The helical face of this DUF86 domain-containing protein mixes leucines, valines and alanines with acidic and polar side chains. A binder has to cover the greasy patches while leaving each nearby carboxylate either wet or hydrogen-bonded. The binder here is an antibody Fv, and its starting version has no reliably predicted pose. All structures and outcomes are computed, so each verdict rests on a prediction and not on an assay.

Target: MQRNSSAYLNDILEAASAIQDATAGIDESTYSATRLIRSSVEREFIIIGEALKVIAQRDPQLFAAIPEGRQIIDFRNLLAHEYLKVSDRVVLGAIQTDLPVLVQLATS

Starting design: VH: EVQLVESGGGLVQPGGSLRLSCAASGFYFEYATMHWVRQAPGKGLEWVASIRIATGSTSYADSVKGRFTISADTSKNTAYLQMNSLRAEDTAVYYCARGGDFPYILRYNLEYWGQGTLVTVSS VL: DIQMTQSPSSLSASVGDRVTITCRASQSIEFFLAWYQQKPGKAPKLLIYSTAFLQSGVPSRFSGSRSGTDFTLTISSLQPEDFATYYCQQGYDLPLTFGQGTKVEIK

The two are predicted to dock like this:
Amino acid sequence: MQRNSSAYLNDILEAASAIQDATAGIDESTYSATRLIRSSVEREFIIIGEALKVIAQRDPQLFAAIPEGRQIIDFRNLLAHEYLKVSDRVVLGAIQTDLPVLVQLATS
Amino acid sequence: EVQLVESGGGLVQPGGSLRLSCAASGFYFEYATMHWVRQAPGKGLEWVASIRIATGSTSYADSVKGRFTISADTSKNTAYLQMNSLRAEDTAVYYCARGGDFPYILRYNLEYWGQGTLVTVSS
Amino acid sequence: DIQMTQSPSSLSASVGDRVTITCRASQSIEFFLAWYQQKPGKAPKLLIYSTAFLQSGVPSRFSGSRSGTDFTLTISSLQPEDFATYYCQQGYDLPLTFGQGTKVEIK
């Protein structure tokens, strides 16, 4: 039996919580200097992107309720590309500004 | 599907006023950032103004500050550009465009554009 | 303000040719560079966002790349429908700024 869409939403919320916990109160210089935090954050964003991709494929009505869901999937693609290297400033900004919006949408 | 339809363009004399409308559908308007971009005849693209719908935060190009006002009405899914004290150099096709809500993931990509509405400022 | 310097201003090429258009930012814009195609009398159409990713429905002959603050749009095999003007745009900071455009003419 396939996992339902709410299980993928929970994966997104758990990954988002892990990112927020790992980066609570840190500045860019600390983020840049701390490889384990950077690697963990990048992996959790990949989990978020994969969950959104599955939702987009299997539950288009739910995916439509997550505005900009395609753009989150695209950010995961950026993190996977070696030659485009996403700067630590952009990743931390996404955590601090964009991730809370995604969490709010996913709990609705 | 996403649709943006501009209206309100026309011929106006220097010093006059005009209000452009951008009717939007196919997305959650409240989460969008809406932009106006203009193109003078035979020229390139120039950003004019932006509004982040959720916060009401606005930004303007220096060339239009104090003369133009961007606004939105979420009950009508419509963005507006109020243009006052118009000058000949404001003559252009005015496009509305939608950007994303995630300023760090995508910043200001202009994914969807309307068809444009022509504003002509001449005596 | 971030200045975008686009070159060439125009070019002529034959169907099947490889076409390269460049755009240089006056300061770092990270990966926040978009390419648009505009045909006469039409609104611009997003081709590439975030330097290298194709917008949905854009043919794979279009590609984008970056080296520092220099960005490149490549059309690997020019087609008759690619006659248009192309613009780069930095989406990093306000005011948004565009390159001056490159008109591509088919011989």
């Amino acid at each position: 039996m396939q996992r339902n869409s709410s299980a993928y939403l929970n994966d997104i919320l758990e990954a988002a919580s892990a990112i927020q916990d790992a980066t609570a109160g840190i500045d860019e210089s600390t983020y840049s200097a701390t490889r384990l935090i950077r690697s963990s954050v990048e992996r959790e964003f990949i989990i978020i992107g994969e969950a959104l991709k599955v939702i987009a494929q299997r539950d288009p009505q739910l995916f439509a309720a997550i505005p900009e869901g395609r753009q989150i999937i695209d950010f995961r693609n950026l993190l996977a590309h070696e030659y485009l290297k996403v700067s630590d400033r952009v990743v931390l900004g996404a955590i601090q500004t964009d991730l809370p919006v995604l969490v709010q949408l996913a709990t609705s | 599907e996403v649709q943006l339809v501009e209206s309100g363009g026309g011929l106006v004399q220097p010093g006059g006023s005009l209000r452009l409308s951008c009717a939007a559908s196919g997305f959650y308007f409240e989460y969008a950032t809406m932009h106006w971009v203009r193109q003078a005849p035979g020229k390139g693209l120039e950003w004019v103004a932006s509004i982040r719908i959720a916060t009401g935060s606005t930004s303007y190009a220096d060339s239009v500050k104090g003369r133009f006002t961007i606004s939105a009405d979420t009950s009508k899914n419509t963005a507006y550009l109020q243009m006052n004290s118009l000058r000949a150099e404001d003559t252009a096709v005015y496009y509305c465009a939608r950007g994303g809500d995630f300023p760090y993931i995508l910043r200001y990509n202009l994914e969807y554009w309307g068809q444009g509405t022509l504003v002509t400022v001449s005596s | 303000d971030i200045q975008m310097t686009q070159s060439p201003s125009s070019l002529s090429a034959s169907v099947g040719d490889r076409v390269t258009i460049t755009c240089r930012a006056s300061q770092s814009i990270e990966f926040f560079l978009a390419w648009y195609q505009q045909k006469p009398g039409k609104a611009p159409k997003l081709l590439i966002y975030s330097t290298a990713f194709l917008q949905s429905g854009v043919p794979s002959r279009f590609s984008g790349s970056r080296s520092g603050t220099d960005f490149t749009l490549t059309i690997s095999s020019l087609q008759p429908e690619d006659f248009a003007t192309y613009y780069c745009q930095q989406g990093y900071d306000l005011p948004l700024t565009f390159g001056q455009g490159t008109k591509v003419e088919i011989k």

Binder residues carry HC or LC for the heavy or light chain, and residues without a prefix are the target's. Numbering runs sequentially along each chain. Each round edits the template, the best design so far.

Here is the call for round 1, HC F to S at position 102 in CDR-H3: predicted binding is down. Neither version settles into a dependable pose, so contacts cannot explain the cost of losing the ring. The starting design remains the template.

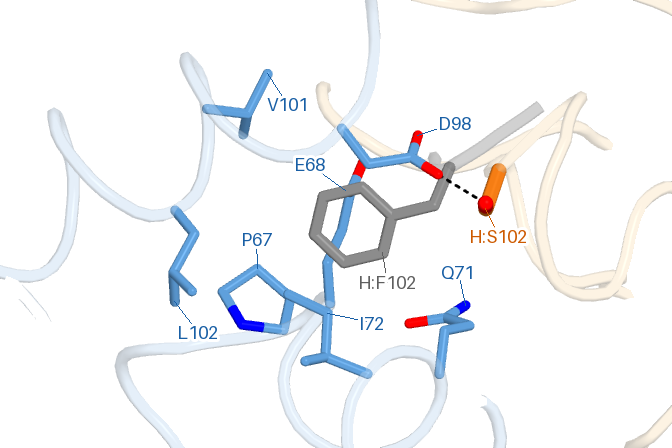
HC F to S at position 102 is shown near target E68, I72, D98 and V101, with the old side chain gray, the new one orange and target residues blue. Here and below, any dashes link polar atoms that lie close in one sampled model; the discussion ignores those that don't recur across predictions.

Where round 2 makes HC Y to K at position 104 in CDR-H3 and LC Y to R at framework position 49, predicted affinity slips. Two aromatic rings give way to flexible cations, but without a trustworthy pose the cause is unclear. Neither edit is kept.

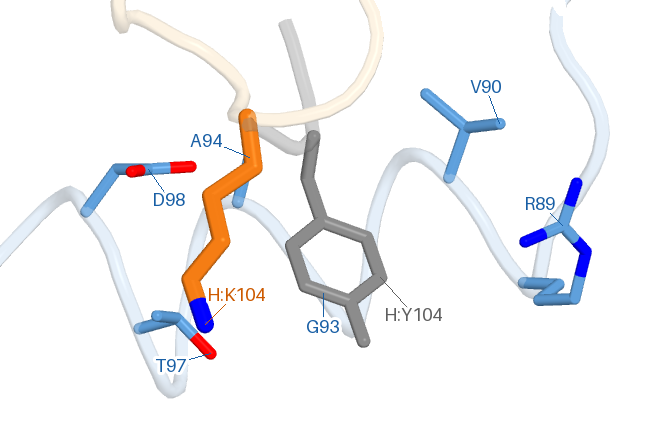
HC Y to K at position 104 is shown near target G93, A94, T97 and D98.

In round 3, it seems that LC A to I at position 52, when placed in the template, is favorable to predicted binding. The complex now takes a defined pose, with this CDR-L2 isoleucine against H81 and L84. Its branched side chain plausibly reaches surface that a methyl group cannot. The edit enters the template.

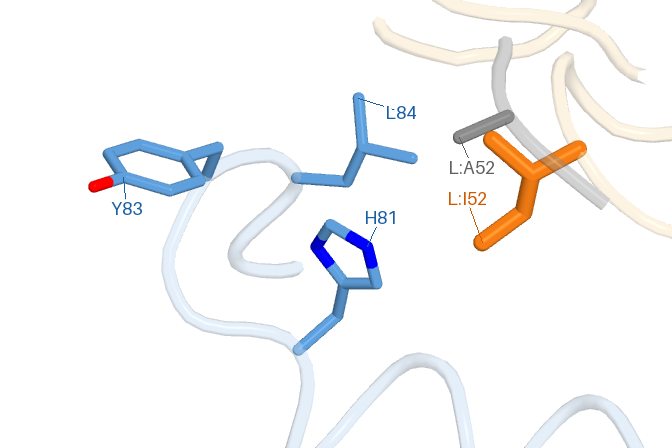
LC A to I at position 52 is shown near target H81, Y83 and L84.

Under round 4's HC D to T at position 101 in CDR-H3, modelled affinity holds steady. The aspartate lies against E68, whereas the threonine touches P67 and hydrogen-bonds to E68 through both backbone and side chain. CDR-H1 gains contact with A65, but the HC R98 salt bridge to E68 and the HC E111 bond to Q71 disappear. These changes may cancel, and the template is unchanged.

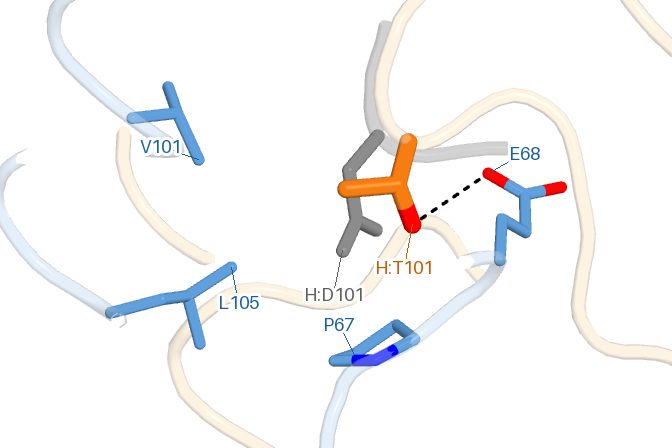
HC D to T at position 101 is shown near target P67, E68, V101 and L105.

In round 5, pairing HC Y to A at position 104 with LC F to R at position 53 in CDR-L2 makes predicted binding much weaker. In the template, HC Y104 covers G93, A94 and T97 and bonds to D98 through its backbone, while LC F53 rests on D74, N77 and L78. The variant cannot be placed reliably and is dropped. Lost aromatic packing is a likely cause, though either edit could be responsible.

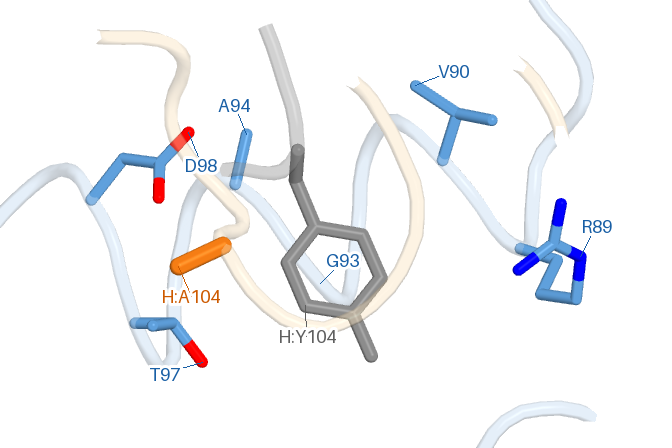
HC Y to A at position 104 is laid onto the earlier design's pose, near target G93, A94, T97 and D98.

Here is the call for round 6, HC Y to F at position 28 in CDR-H1 with HC Y to R at position 104: computed binding is sharply down. HC Y28 touches P67 and L105 in the template, but the variant's pose is uncertain, and it is discarded. Lysine, alanine and arginine at HC position 104 all accompany losses, which suggests that the small G93 and A94 suit a flat ring. Each comes with a second edit, however.

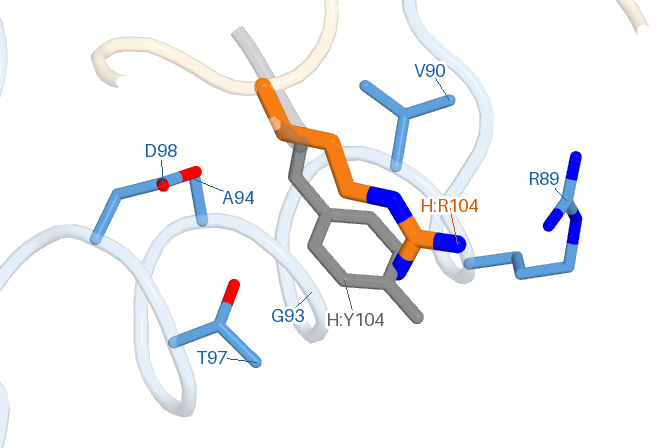
HC Y to R at position 104 is shown near target R89, G93, A94 and T97.

Where round 7 makes HC E to Y at position 111 in CDR-H3, predicted affinity is preserved. The glutamate hydrogen-bonds to Q71 but sits near the like charge of E68, and the tyrosine lies against both. Any relief from repulsion may be offset by the loss of that bond, the HC R98 salt bridge and LC contacts with V90 and L84. The template keeps its glutamate.

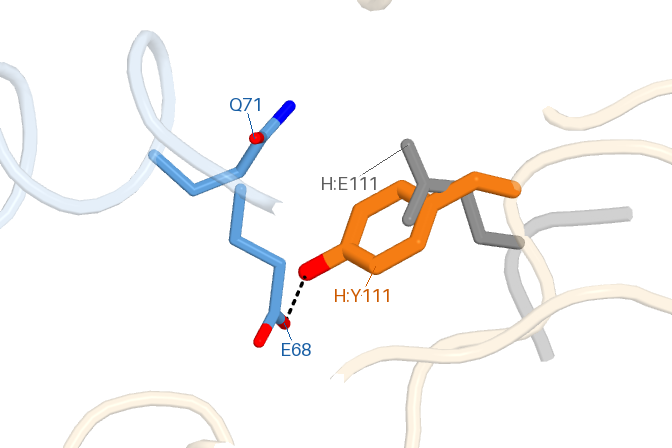
HC E to Y at position 111 is shown near target E68 and Q71.

In round 8, it seems that HC L to G at position 106 in CDR-H3 is favorable to modelled binding. The leucine presses on E68 and Q71, which the glycine only grazes, and the HC R98 salt bridge is lost. In exchange, HC F27 meets A65, HC Y28 forms a backbone-to-backbone hydrogen bond with A65, and HC Y31 reaches P67. Removing bulk apparently lets CDR-H1 settle closer. The edit is carried forward.

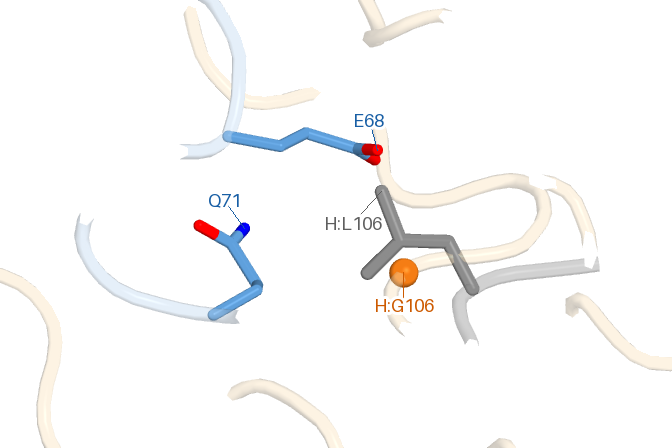
HC L to G at position 106 is shown near target E68 and Q71.

Under round 9's HC Y to S at position 28 and HC P to M at position 103, expected affinity goes down. The serine gives up the tyrosine's backbone bond to A65 and its packing on A65 and L105, and neighboring contacts with A65 and P67 fade. The CDR-H3 methionine retains the proline's contact with T97 and adds a backbone bond to D98. A loosened CDR-H1 looks the likelier cause, although the edits are not separated. Both are dropped.

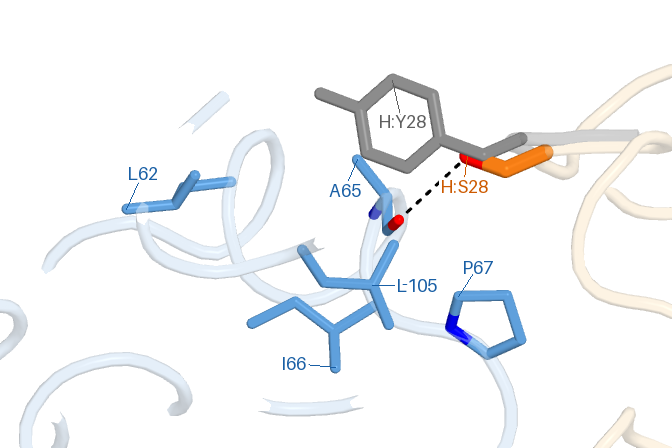
HC Y to S at position 28 is shown near target L62, A65, P67 and L105.

In round 10, combining HC Y to I at position 28 with LC Y to E at position 49 makes predicted binding far weaker. LC Y49 lies against Q71 and D74 and hydrogen-bonds to the latter, so a glutamate would face a like charge with no hydroxyl to offer. The isoleucine may also disturb the hold on A65. No dependable pose remains to distinguish these explanations, and the template stands.

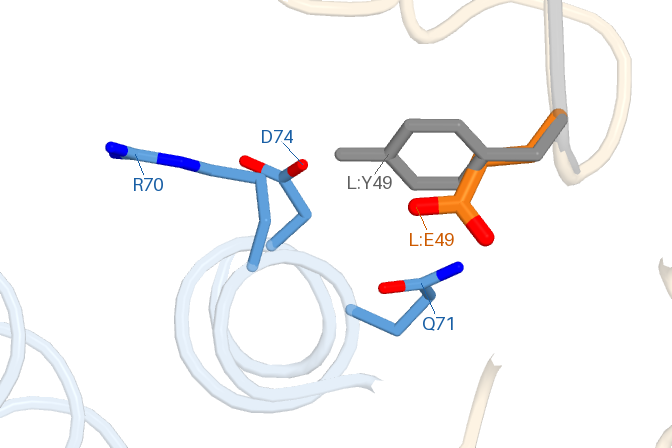
LC Y to E at position 49 is laid onto the earlier design's pose, near target R70, Q71 and D74.

Here is the call for round 11, HC E to N at position 111: modelled binding is down. In this template the glutamate touches E68 and bonds to its backbone. The asparagine also bonds to E68, and the HC R98 salt bridge returns, but HC F27 and HC Y28 let go of A65. Since tyrosine is tolerated in the earlier template, shorter reach may matter more than lost charge. The edit is not kept.

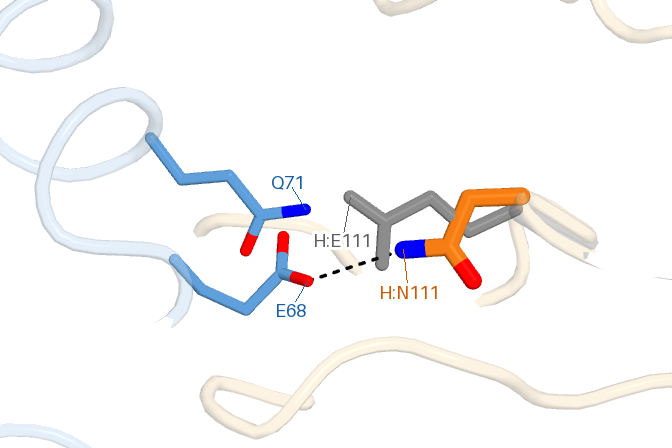
HC E to N at position 111 is shown near target E68 and Q71, with the old binder laid onto the new pose.

Where round 12 makes HC D to G at position 101 and HC F to S at position 102, computed affinity slips. The aspartate hardly engages the target, but the phenylalanine nestles among E68, I72, D98, V101, L102 and L105. Both new residues hydrogen-bond to E68 and the serine touches D98, while HC G100 and HC E111 lose their bonds to E68. Polar contacts probably cannot replace the ring in this largely hydrophobic pocket, which agrees with round 1. The template stays.

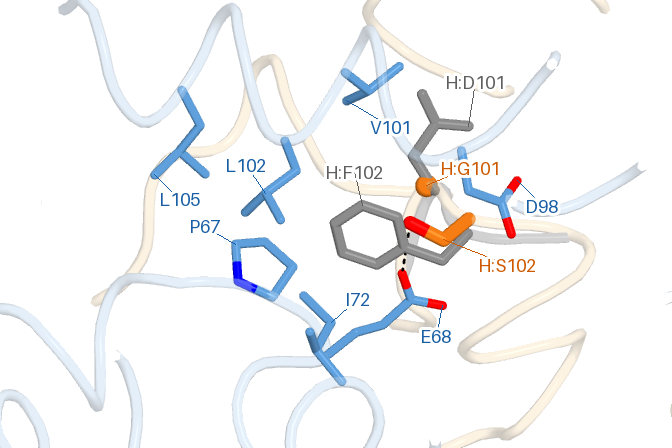
HC D to G at position 101 and HC F to S at position 102 are shown near target E68, I72, D98 and L102.

In round 13, it seems that HC G to K at position 26 with HC F to M at position 27 is unfavorable to predicted binding. In CDR-H1, the glycine skims A64 and A65, and the phenylalanine covers A65 and P67. Neither replacement holds a lasting contact, and HC Y28 picks up P67 but loses its backbone bond to A65. The flexible side chains may seat this loop poorly, and both edits are set aside.

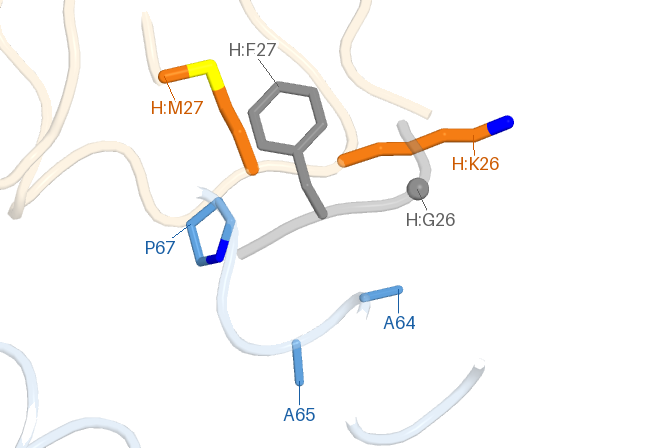
HC G to K at position 26 and HC F to M at position 27 are shown near target A64, A65 and P67.

Under round 14's HC N to L at position 109 in CDR-H3 and LC F to V at position 31 in CDR-L1, predicted affinity goes up greatly. The asparagine only brushes E68 and Q71, whereas the leucine rests on Q71. The valine keeps the phenylalanine's contact with L78 and trades V86 and V90 for L84. LC F32 now reaches V86, while LC E30 and LC R66 bond to the backbones of S87 and Y83, respectively. The smaller valine may let the LC fit this target loop more closely, but the gain belongs to the pair. Both edits join the template.

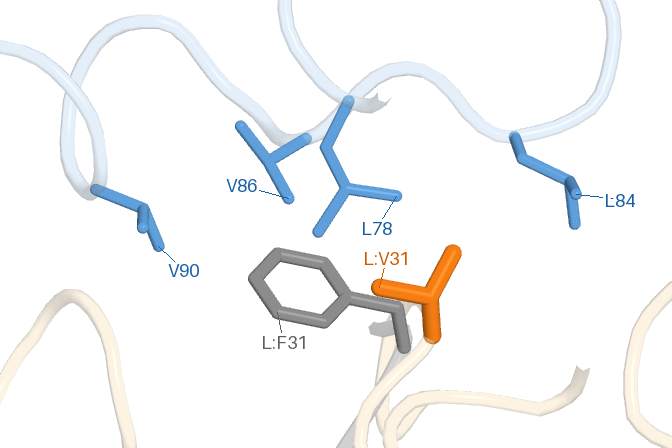
LC F to V at position 31 is shown near target L78, L84, V86 and V90.

In round 15, HC G to S at position 100 in CDR-H3 makes modelled binding much weaker. The serine preserves the glycine's backbone bond to E68 and adds packing and another hydrogen bond there. Yet HC F27 loses P67, HC Y31 loses V101, and HC E111 loses its bond to the E68 backbone. Even a small side chain here appears to push the surrounding loops out of place, and the glycine stays.

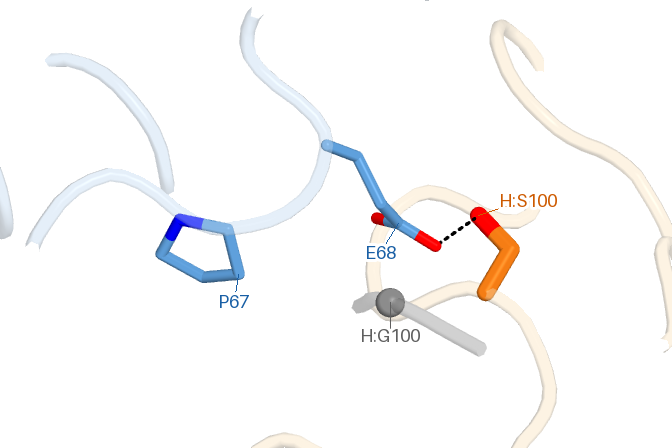
HC G to S at position 100 is shown near target P67 and E68.

The best design is the template from round 14, which has a confidently modelled interface and is predicted to bind far better than the start. It carries LC A to I at position 52, HC L to G at position 106, HC N to L at position 109 and LC F to V at position 31.

Final design: VH: EVQLVESGGGLVQPGGSLRLSCAASGFYFEYATMHWVRQAPGKGLEWVASIRIATGSTSYADSVKGRFTISADTSKNTAYLQMNSLRAEDTAVYYCARGGDFPYIGRYLLEYWGQGTLVTVSS VL: DIQMTQSPSSLSASVGDRVTITCRASQSIEVFLAWYQQKPGKAPKLLIYSTIFLQSGVPSRFSGSRSGTDFTLTISSLQPEDFATYYCQQGYDLPLTFGQGTKVEIK

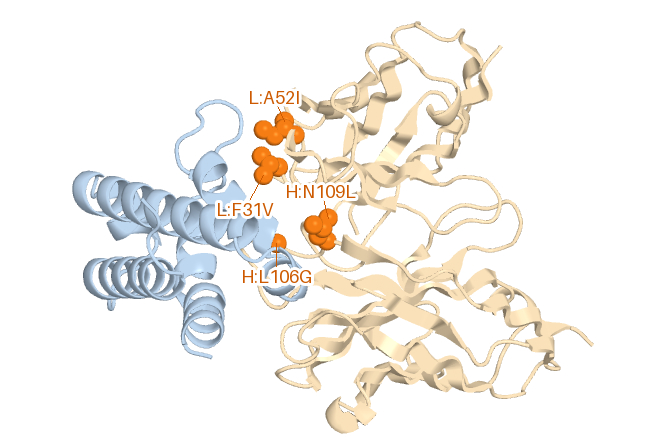
The whole final complex is shown with the target pale blue, the binder pale orange and the side chains that differ from the start as orange spheres.

The predictions favor a hydrophobic CDR-H3 core, with HC F102 among I72, V101, L102 and L105, HC Y104 over G93 and A94, and the unedited HC I105 against F75. Binder backbone groups supply hydrogen bonds to E68 and D98. On one flank, aromatic HC F27, HC Y28 and HC Y31 cover the stretch from A65 to P67. On the other, LC Y49 bonds to D74, LC F53 covers L78, and branched LC V31 and LC I52 meet L84. Near E68 and Q71, the predictions prefer glycine at HC positions 100 and 106, leucine at HC position 109, and glutamate over asparagine at HC position 111.

They argue against replacing the interface rings with small or charged residues, although only HC F102 is tested alone. They also disfavor extra polar contacts to E68 that come at the expense of CDR-H1's hold on the target.